# Side-chain chemistry of a minibinder for a bacterial CN hydrolase domain

This site on a bacterial CN hydrolase domain-containing protein poses a mixed chemical problem. Its strand edges offer backbone hydrogen bonds, its sheet and helices present hydrophobic side chains, and acidic residues lie along the margins. A binder has to accommodate all of these within one small fold.

Target sequence: MRLHDSGSAQISLRFPEVWRALTDAGAEAVAVPAAWSARVRAHWRLLTAARAVEQQVLILACNAAGTHEGVTLAGASRVVDPWGTLLAEAGEAEEILRCDIDPGVVARIREEFPVLRDRRSVRSGPPGRGAPSSVLSRGTPPW

Starting binder, 65 residues: MSKRWPNVEFEDKGDRIEVDIFTLSLSELEDLEDLGRLIGVNTSSGKTLVASVNEDGEIEIEEVE

Co-folded model of the target and the binder:
């Protein structure tokens, strides 16, 4: 039962690990070809915004529209900037979504809020026992 | 010429990035067999990266063009 479950949108958008790998490899803008149904339109909107914020990338999300074999697709193709701001969103029917983007937006946000540089692998790594000891003595929570 | 991805045109013009997203019916997307992929661009270098998951569940990133 792989065809309907090959749900390319499910793997690409529901699994943050793939997004992290792509961003670690240098991605700054990410296209998301998808066919999510209207039943999960709220998830589509939520996850596209979350991935943009989480990875500080520009998201170009293209979702199918209309009704196919009794299933209504969500439409709602959208452009989300690295701050999570919705710059443009399509309706539920076929259309061309057009948007002009500030080419510096990704670099600017990453420079001002360098969360990717501060993010470390949480899965492994030798004990970093020591953030420099002065960090701990300053009473500021890390994160 | 800017159709690098199914249904998305993205072009960095220097002073702006022009984006067109073609929201189409699913029947017109039947030619897009790679709906499970993420297509990343590094806008400074122009590099295109494609992320996918292989049969062993491993994430693969491929630089294209």
């Amino acid at each position: 039962m792989r065809l309907h479950d090959s749900g390319s949108a499910q793997i690409s958008l529901r699994f943050p690990e793939v997004w992290r790998a792509l961003t670690d490899a240098g991605a700054e803008a990410v296209a998301v070809p998808a066919a999510w149904s209207a039943r999960v339109r709220a998830h589509w909107r939520l996850l596209t915004a979350a991935r943009a914020v989480e990875q500080q990338v520009l998201i170009l999300a293209c979702n199918a529209a209309g009704t196919h074999e009794g299933v209504t697709l969500a439409g709602a193709s959208r452009v989300v900037d690295p701050w999570g701001t919705l710059l443009a969103e399509a309706g539920e029917a076929e259309e061309i979504l057009r948007c002009d983007i500030d080419p510096g937006v990704v670099a600017r946000i990453r420079e001002e809020f360098p969360v990717l540089r501060d993010r470390r692998s949480v899965r492994s790594g030798p004990p970093g026992r020591g953030a420099p000891s002065s960090v701990l003595s300053r009473g500021t929570p890390p994160w | 010429m800017s159709k690098r991805w199914p249904n998305v045109e993205f072009e960095d013009k220097g002073d702006r990035i022009e984006v067109d997203i073609f929201t189409l019916s699913l029947s017109e997307l039947e030619d897009l067999e790679d709906l499970g992929r993420l297509i990343g661009v590094n806008t400074s270098s122009g590099k295109t990266l494609v992320a996918s998951v292989n049969e062993d569940g491993e994430i693969e990133i491929e630089e294209v063009e």

In the starting design, binder strand 3 pairs with target residues Glu95 to Ile101, strand 4 pairs with target Glu28 to Ala31, and strands 5 and 6 cover the helix around target Leu22. Target residues are labelled as such throughout; all others belong to the binder. Every structure and binding change described here comes from computational prediction, with no laboratory measurement. Each variant is built on and compared with the current lead, initially the starting design.

## Ile21Glu+Leu35Phe+Val41Gln+Ala51Met

These mutations are predicted to leave the binder's hold on the target far looser, and the starting design stays. Ile21 ordinarily lies against target Leu60, Cys62 and Leu97, where burying a carboxylate would plausibly be costly. The variant cannot be placed reliably on the target, however, so its new contacts are unknown and the other mutations may share the blame.

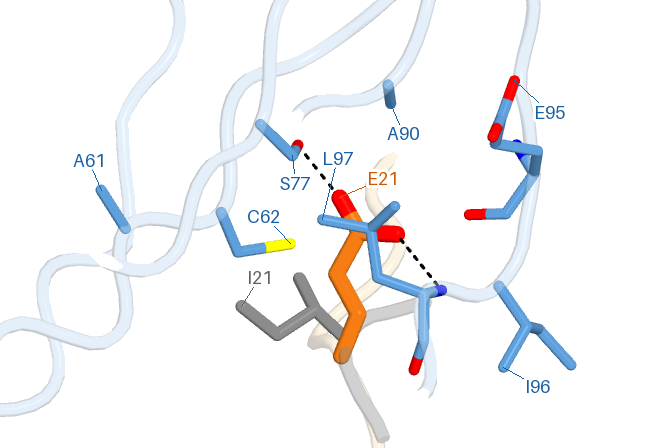
Ile21Glu beside target Cys62, Ile96 and Leu97, with the old side chain gray, the new one orange and target residues blue. In every panel, a dashed line is a polar contact in that particular model; the discussion ignores those that don't recur across predictions.

## Val19Ala+Arg37Tyr+Leu38Asp

The modelled interaction with the target suffers badly, and the variant is dropped. Leu38 occupies a largely hydrophobic pocket formed by target Ser12, Trp19, Leu22, Val30 and Val32. Aspartate trades that packing for hydrogen bonds to target Gln10 and Ser12. Ala19 keeps its backbone pairing but no longer reaches target Leu60, while position 37 remains peripheral. Lost hydrophobic burial is the likely cost.

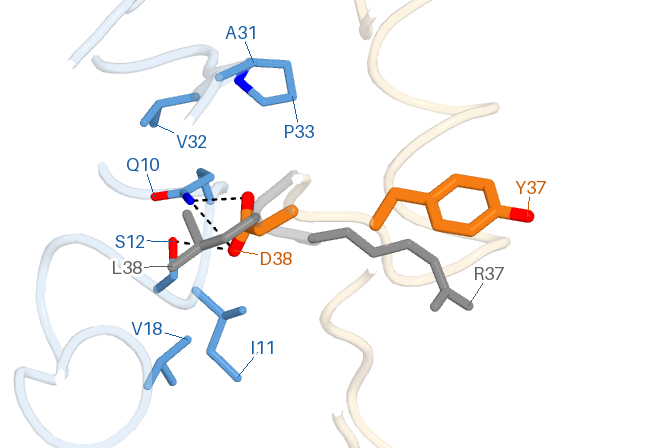
Leu38Asp+Arg37Tyr with target Gln10, Ser12, Val32 and Pro33.

## Leu29Ser+Asp34Val+Leu38Val+Ile61Trp

Predicted affinity turns out lower, so these mutations are not kept. Val38 still touches target Trp19, Leu22 and Val32 but loses target Ser12 and Val30, suggesting an underfilled pocket. Val34 gains contact with target Pro33, Ser29 gives up a marginal contact, and Trp61 meets the same helix residues as isoleucine.

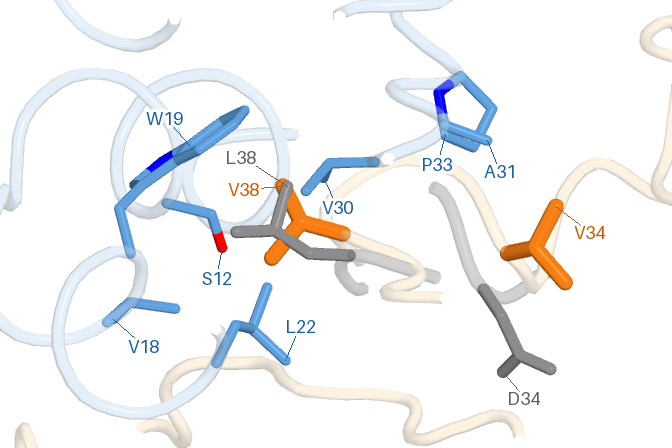
Leu38Val+Asp34Val with target Trp19, Leu22, Val30 and Pro33.

## Arg16Lys+Leu29Met+Arg37Lys

This variant probably binds better, according to the prediction, and becomes the current lead. Where Arg16 only grazes target Asp100, Lys16 forms a salt bridge with it, and the flexible Met29 settles against target Ala64. Lys37 stays peripheral. Elsewhere, Gly36 gains a backbone hydrogen bond with target Pro33, and Glu28 no longer sits near the like charge of target Glu94. Any of these changes could contribute.

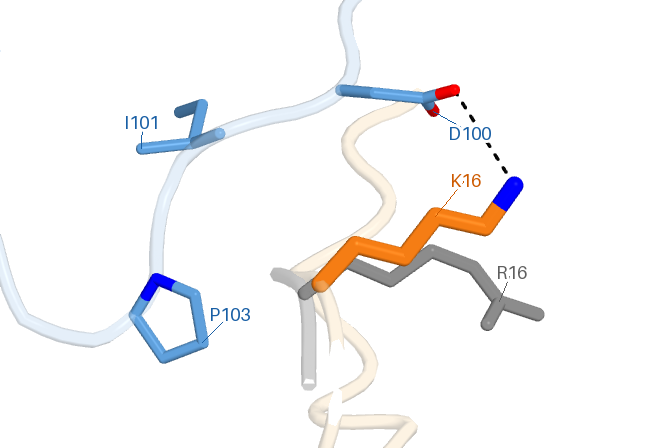
Arg16Lys with target Asp100, Ile101 and Pro103.

## Leu38Tyr+Val41Ser+Ala51Tyr

This variant is expected to show much weaker binding than the current lead and is set aside. Tyr38 hydrogen-bonds to target Ser12 but loses target Val18 and Val32, while Tyr51 adds bulk against the same helix. Ser41 retains backbone pairing with target Glu28 but not target Ala29. The aromatic rings may crowd the helix and disturb the neighbouring strand pairing.

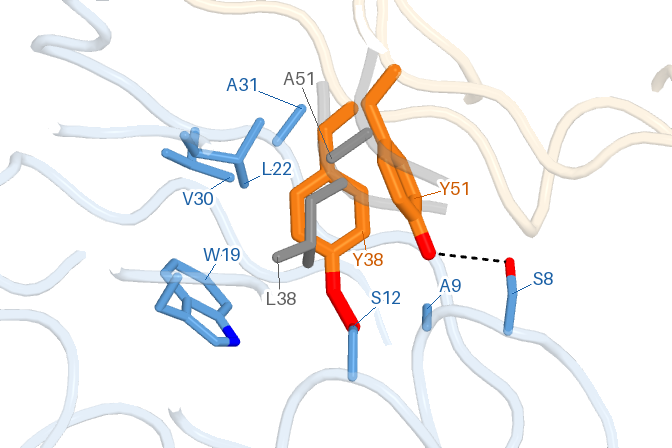
Leu38Tyr+Ala51Tyr with target Ser12, Trp19, Leu22 and Val30.

## Ser25Pro+Asp31Gln+Gly36Asp+Val53Ile

Together these mutations tighten the binder's predicted hold, and the variant becomes the current lead. Val53 hardly reaches target Val18, whereas the longer isoleucine rests against target Phe15 and Val18. Asp36 hydrogen-bonds to the backbone of target Gln10, replacing glycine's bonds to target Ser12 and Pro33. Pro25 stays against target Glu94 without serine's hydrogen bonds, and Gln31 makes no lasting contact. Better helix coverage and a newly anchored loop are plausible causes, though neither is isolated.

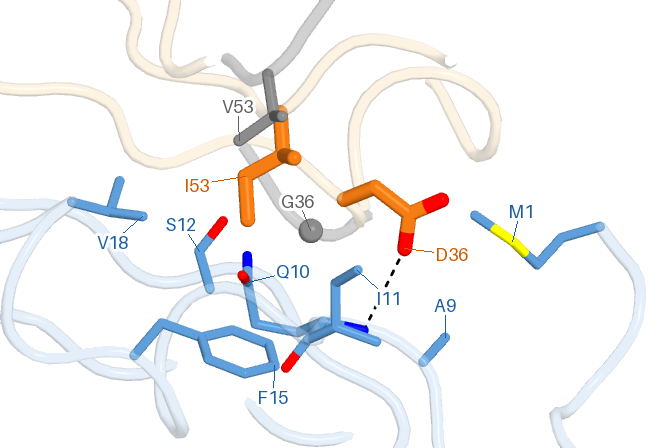
Gly36Asp+Val53Ile with target Gln10, Ser12, Phe15 and Val18.

## Glu18Ile+Leu32Phe+Leu38Tyr+Ser44Arg

The computed interaction suffers severely, and the current lead stands. Tyr38 again bonds to target Ser12, this time losing target Trp19 and Leu22, and Phe32 has less contact with target Met1 than leucine does. Ile18 removes a like charge near target Asp100, and Arg44 forms a salt bridge with target Glu28, but these electrostatic gains apparently cannot offset the poorer packing.

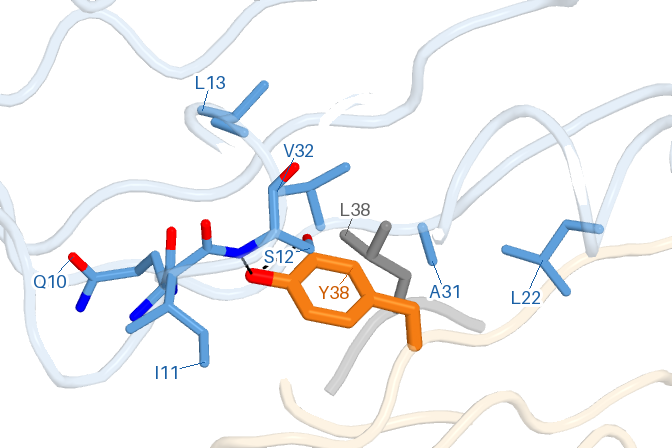
Leu38Tyr with target Ser12, Leu22 and Val32.

## Val19Asn+Pro25Phe+Asn42Val

Modelled affinity comes out far lower, and the variant is discarded. Val19 touches target Leu60 and Ile101 and pairs with target Cys99; the polar Asn19 does none of this. Val42 loses asparagine's hydrogen bond to target Gly26. The whole binder shifts, taking position 25 from target Glu94 to target Ala31, so the individual losses could be either causes or consequences of the move.

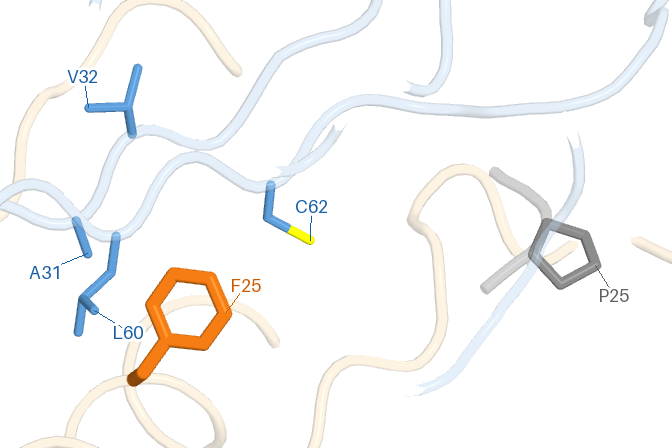
Pro25Phe with target Ala31, Val32, Leu60 and Cys62, the old binder superimposed on the new pose.

## Asn7Asp+Pro25Arg+Leu35Met+Leu38Ile

The prediction is that this variant probably binds worse, and it is not carried forward. The contacts do not explain this well: Ile38 keeps leucine's partners and adds target Val18 and Val30, Met35 preserves its contacts, and Arg25 gains a salt bridge with target Glu94. Asp7 does loosen from target Cys62, and Leu24 from target Glu94. Isoleucine's branching near the backbone may also suit the pocket less well.

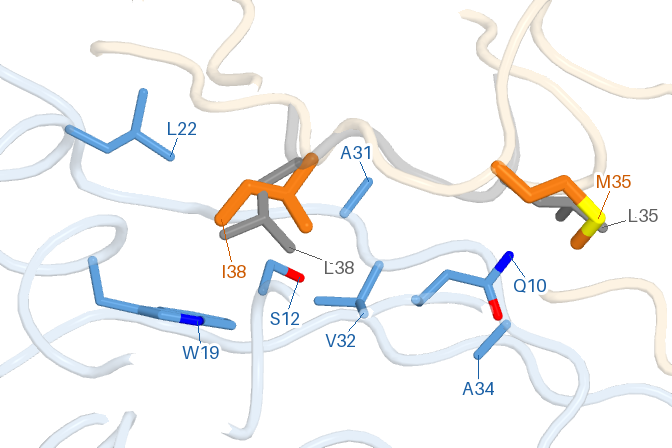
Leu38Ile+Leu35Met with target Gln10, Trp19, Leu22, Val32 and Ala34.

## Ile17Glu+Leu38Lys+Ser44Thr+Ile59Met

This set leaves the modelled hold much looser than that of the current lead, which stays. Lys38 has no stable contact with the pocket, and Glu17 keeps its backbone bond but loses isoleucine's packing against target Ile101 and Pro103. Placing charges at these hydrophobic positions likely outweighs the new hydrogen bonds from Thr44 to target Glu28. Met59 remains on the helix.

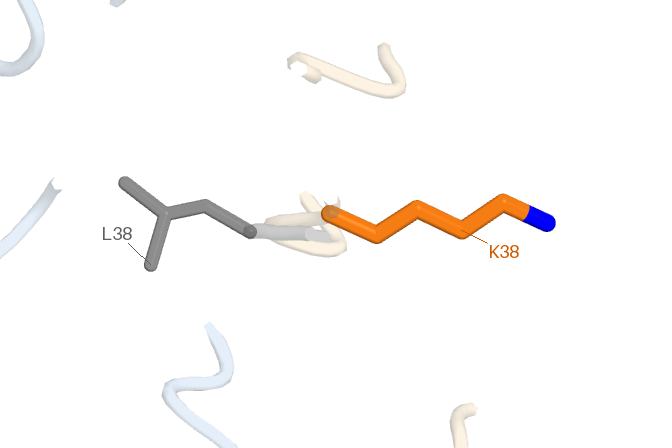
Leu38Lys, the old binder superimposed on the new pose, with no target residue near enough to draw.

## Asp34His+Leu49Val+Ile61Gln

The predicted interaction is essentially unaffected, so the current lead is retained. Val49 loses target Ala25 but keeps target Leu22, while Gln61 loses target Leu22 but keeps target Ala21. His34, like aspartate, only skims the surface. This edge of the helix contact appears to tolerate smaller or more polar residues.

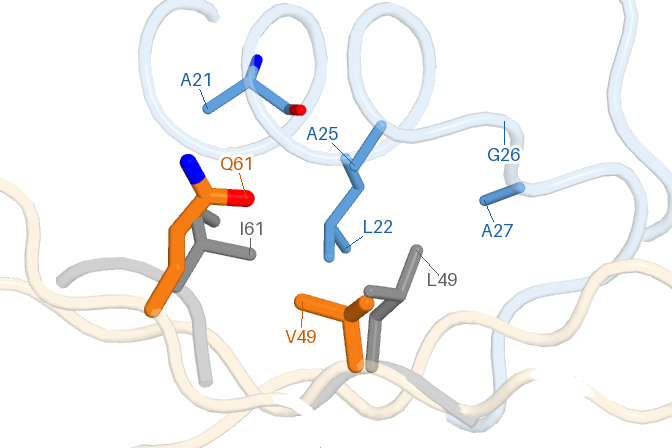
Leu49Val+Ile61Gln with target Ala21, Leu22 and Ala25.

## Asp20Glu+Phe22Ile+Asp36His+Leu49Val

Computed affinity is about unchanged, and the variant is not adopted. Glu20 preserves the salt bridge with target Arg98, and both it and Ile22 still touch target Ile96. His36 exchanges aspartate's bond to target Gln10 for a backbone bond to target Ser12, and Val49 keeps target Ala25. Most contacts are thus conserved or replaced, which may explain the tie.

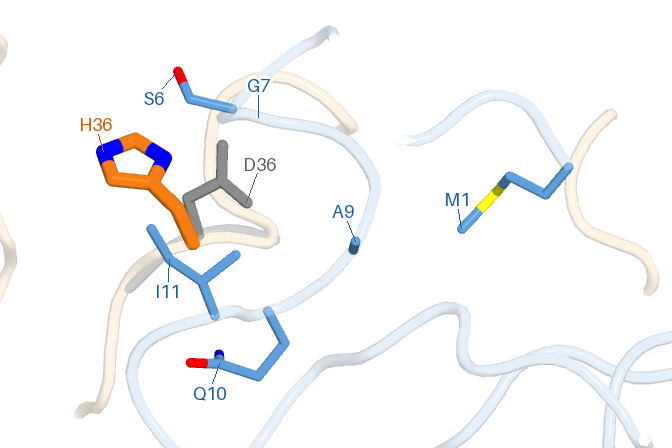
Asp36His with target Ala9, Gln10 and Ile11.

## Asp12Asn+Ile17Gln+Asp34Leu+Ala51Ser

Much weaker binding is expected of this variant, and the current lead stays. Gln17 retains backbone pairing but loses the packing against target Ile101 and Pro103, and neighbouring Lys16 loses its salt bridge. Ser51 only brushes target Leu22, where alanine sits snugly. Polarity at these hydrophobic contacts is a reasonable explanation, since Asn12 lies off the interface and Leu34 gains contact with target Pro33.

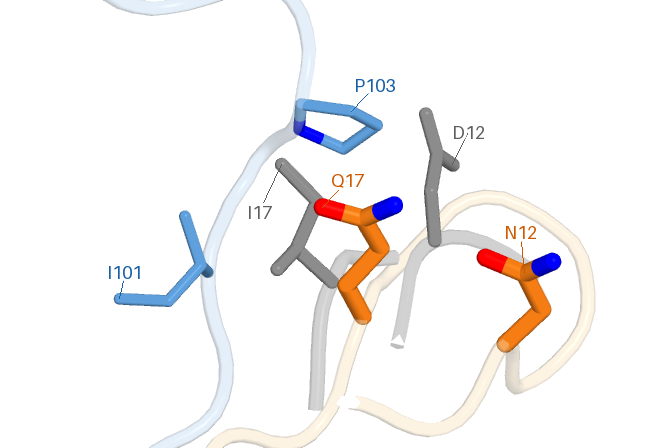
Ile17Gln+Asp12Asn with target Ile101 and Pro103.

## Val8Ile+Phe10Ile+Phe22Glu

As modelled, this variant probably binds about as well as the current lead, which it does not replace. Ile8 extends beyond target Leu60 to target Ala31 and Cys62, perhaps compensating as Ile10 withdraws from target Leu60. Glu22 still lies against target Ile96, suggesting that an aromatic ring is dispensable there.

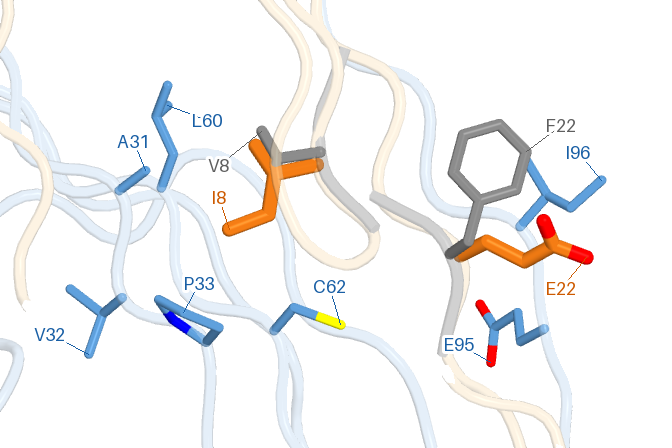
Val8Ile+Phe22Glu with target Ala31, Leu60, Cys62 and Ile96.

## Trp5Ile+Asp15Tyr+Asp36Ile

These mutations loosen the predicted hold greatly and are dropped. Ile36 touches target Ile11 but cannot make aspartate's side-chain hydrogen bond to target Gln10, and the Lys37 backbone loses its bond to that residue too. The loop may therefore be less well anchored. Ile5 still meets target Ala31, though losing tryptophan's bulk could matter, and Tyr15 remains marginal.

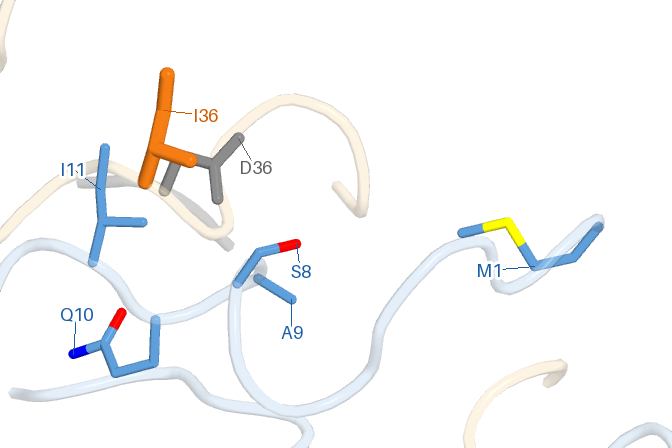
Asp36Ile with target Ala9, Gln10 and Ile11.

## Val8Tyr+Phe10Tyr+Glu28Arg+Leu49Tyr

The modelled interaction is about the same, leaving the current lead in place. Tyr8 adds hydrogen bonds to the backbone of target Val32, Leu60 and Cys62, Tyr49 bonds to that of target Ala25, and Tyr10 stays against target Leu60. Arg28 turns a repulsion with target Glu94 into a salt bridge. The cost of desolvating these groups, along with Ile39's lost packing against target Ala31 and Pro33, may cancel the gains.

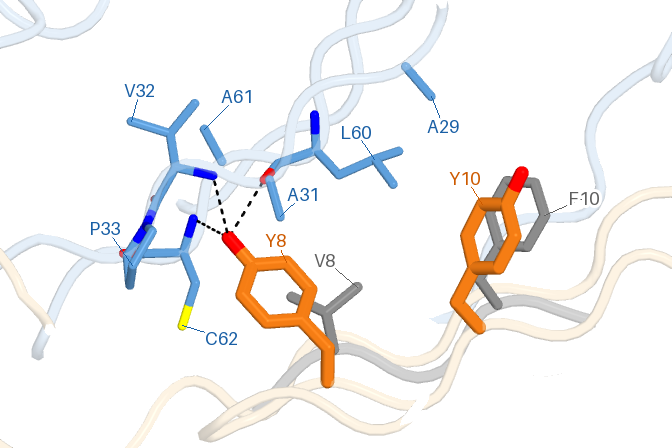
Val8Tyr+Phe10Tyr with target Ala31, Val32, Leu60 and Cys62.

## Val19Ile+Lys37Leu+Ile59Val

This variant is expected to bind on par with the current lead and is not taken up. Ile19 keeps its contact with target Leu60 and its pairing with target Cys99, and Val59 still meets target Glu17 and Val18. Position 37 bonds to target Gln10 through its backbone, which likely explains why leucine can stand in for lysine.

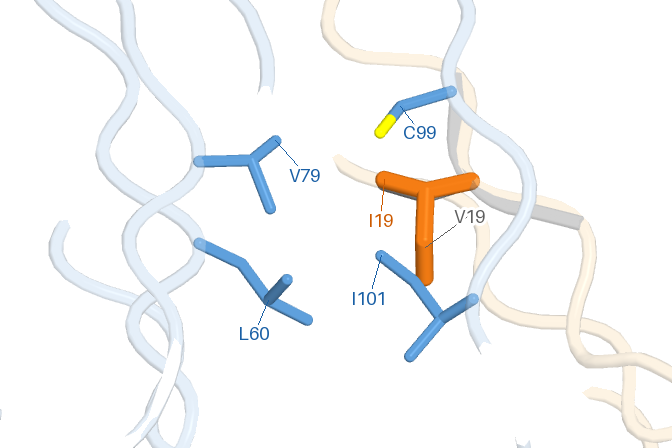
Val19Ile with target Leu60, Val79, Cys99 and Ile101.

## The resulting design and what the target wants

The best design overall is Arg16Lys+Ser25Pro+Leu29Met+Asp31Gln+Gly36Asp+Arg37Lys+Val53Ile. It has a confidently modelled interface and is predicted to bind better than the starting design.

Final sequence: MSKRWPNVEFEDKGDKIEVDIFTLPLSEMEQLEDLDKLIGVNTSSGKTLVASINEDGEIEIEEVE

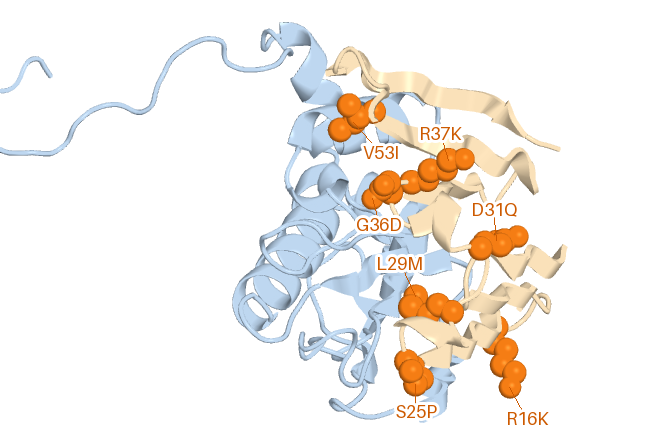
The whole final complex, with the target pale blue, the binder pale orange and side chains that differ from the start as orange spheres.

The predictions favor a binder that pairs with both target strand edges and supports that pairing with closely fitted hydrophobic side chains. Because every variant combines mutations, the preferences at single positions remain inferences.

The most consistent preference is for leucine at position 38, in the pocket around target Trp19, Leu22 and Val32. Variants with valine or isoleucine there lose predicted affinity, and those with aspartate, lysine or tyrosine lose far more. Along strand 3, the predictions favor isoleucine at 17 and 21 and valine or isoleucine at 19. Against the target helix, they favor the small Ala51 together with Ile53.

Around this core, Lys16 near target Asp100 and Met29 near target Ala64 accompany a predicted gain. Position 36 accepts aspartate or histidine, whereas isoleucine accompanies a large predicted loss. Positions 8, 10, 22, 37, 49, 59 and 61 tolerate some substitution. The predictions argue against putting polar or charged side chains at 17, 19, 21 or 38, crowding the pocket with aromatic rings, and relying on extra peripheral salt bridges to make up for lost hydrophobic fit.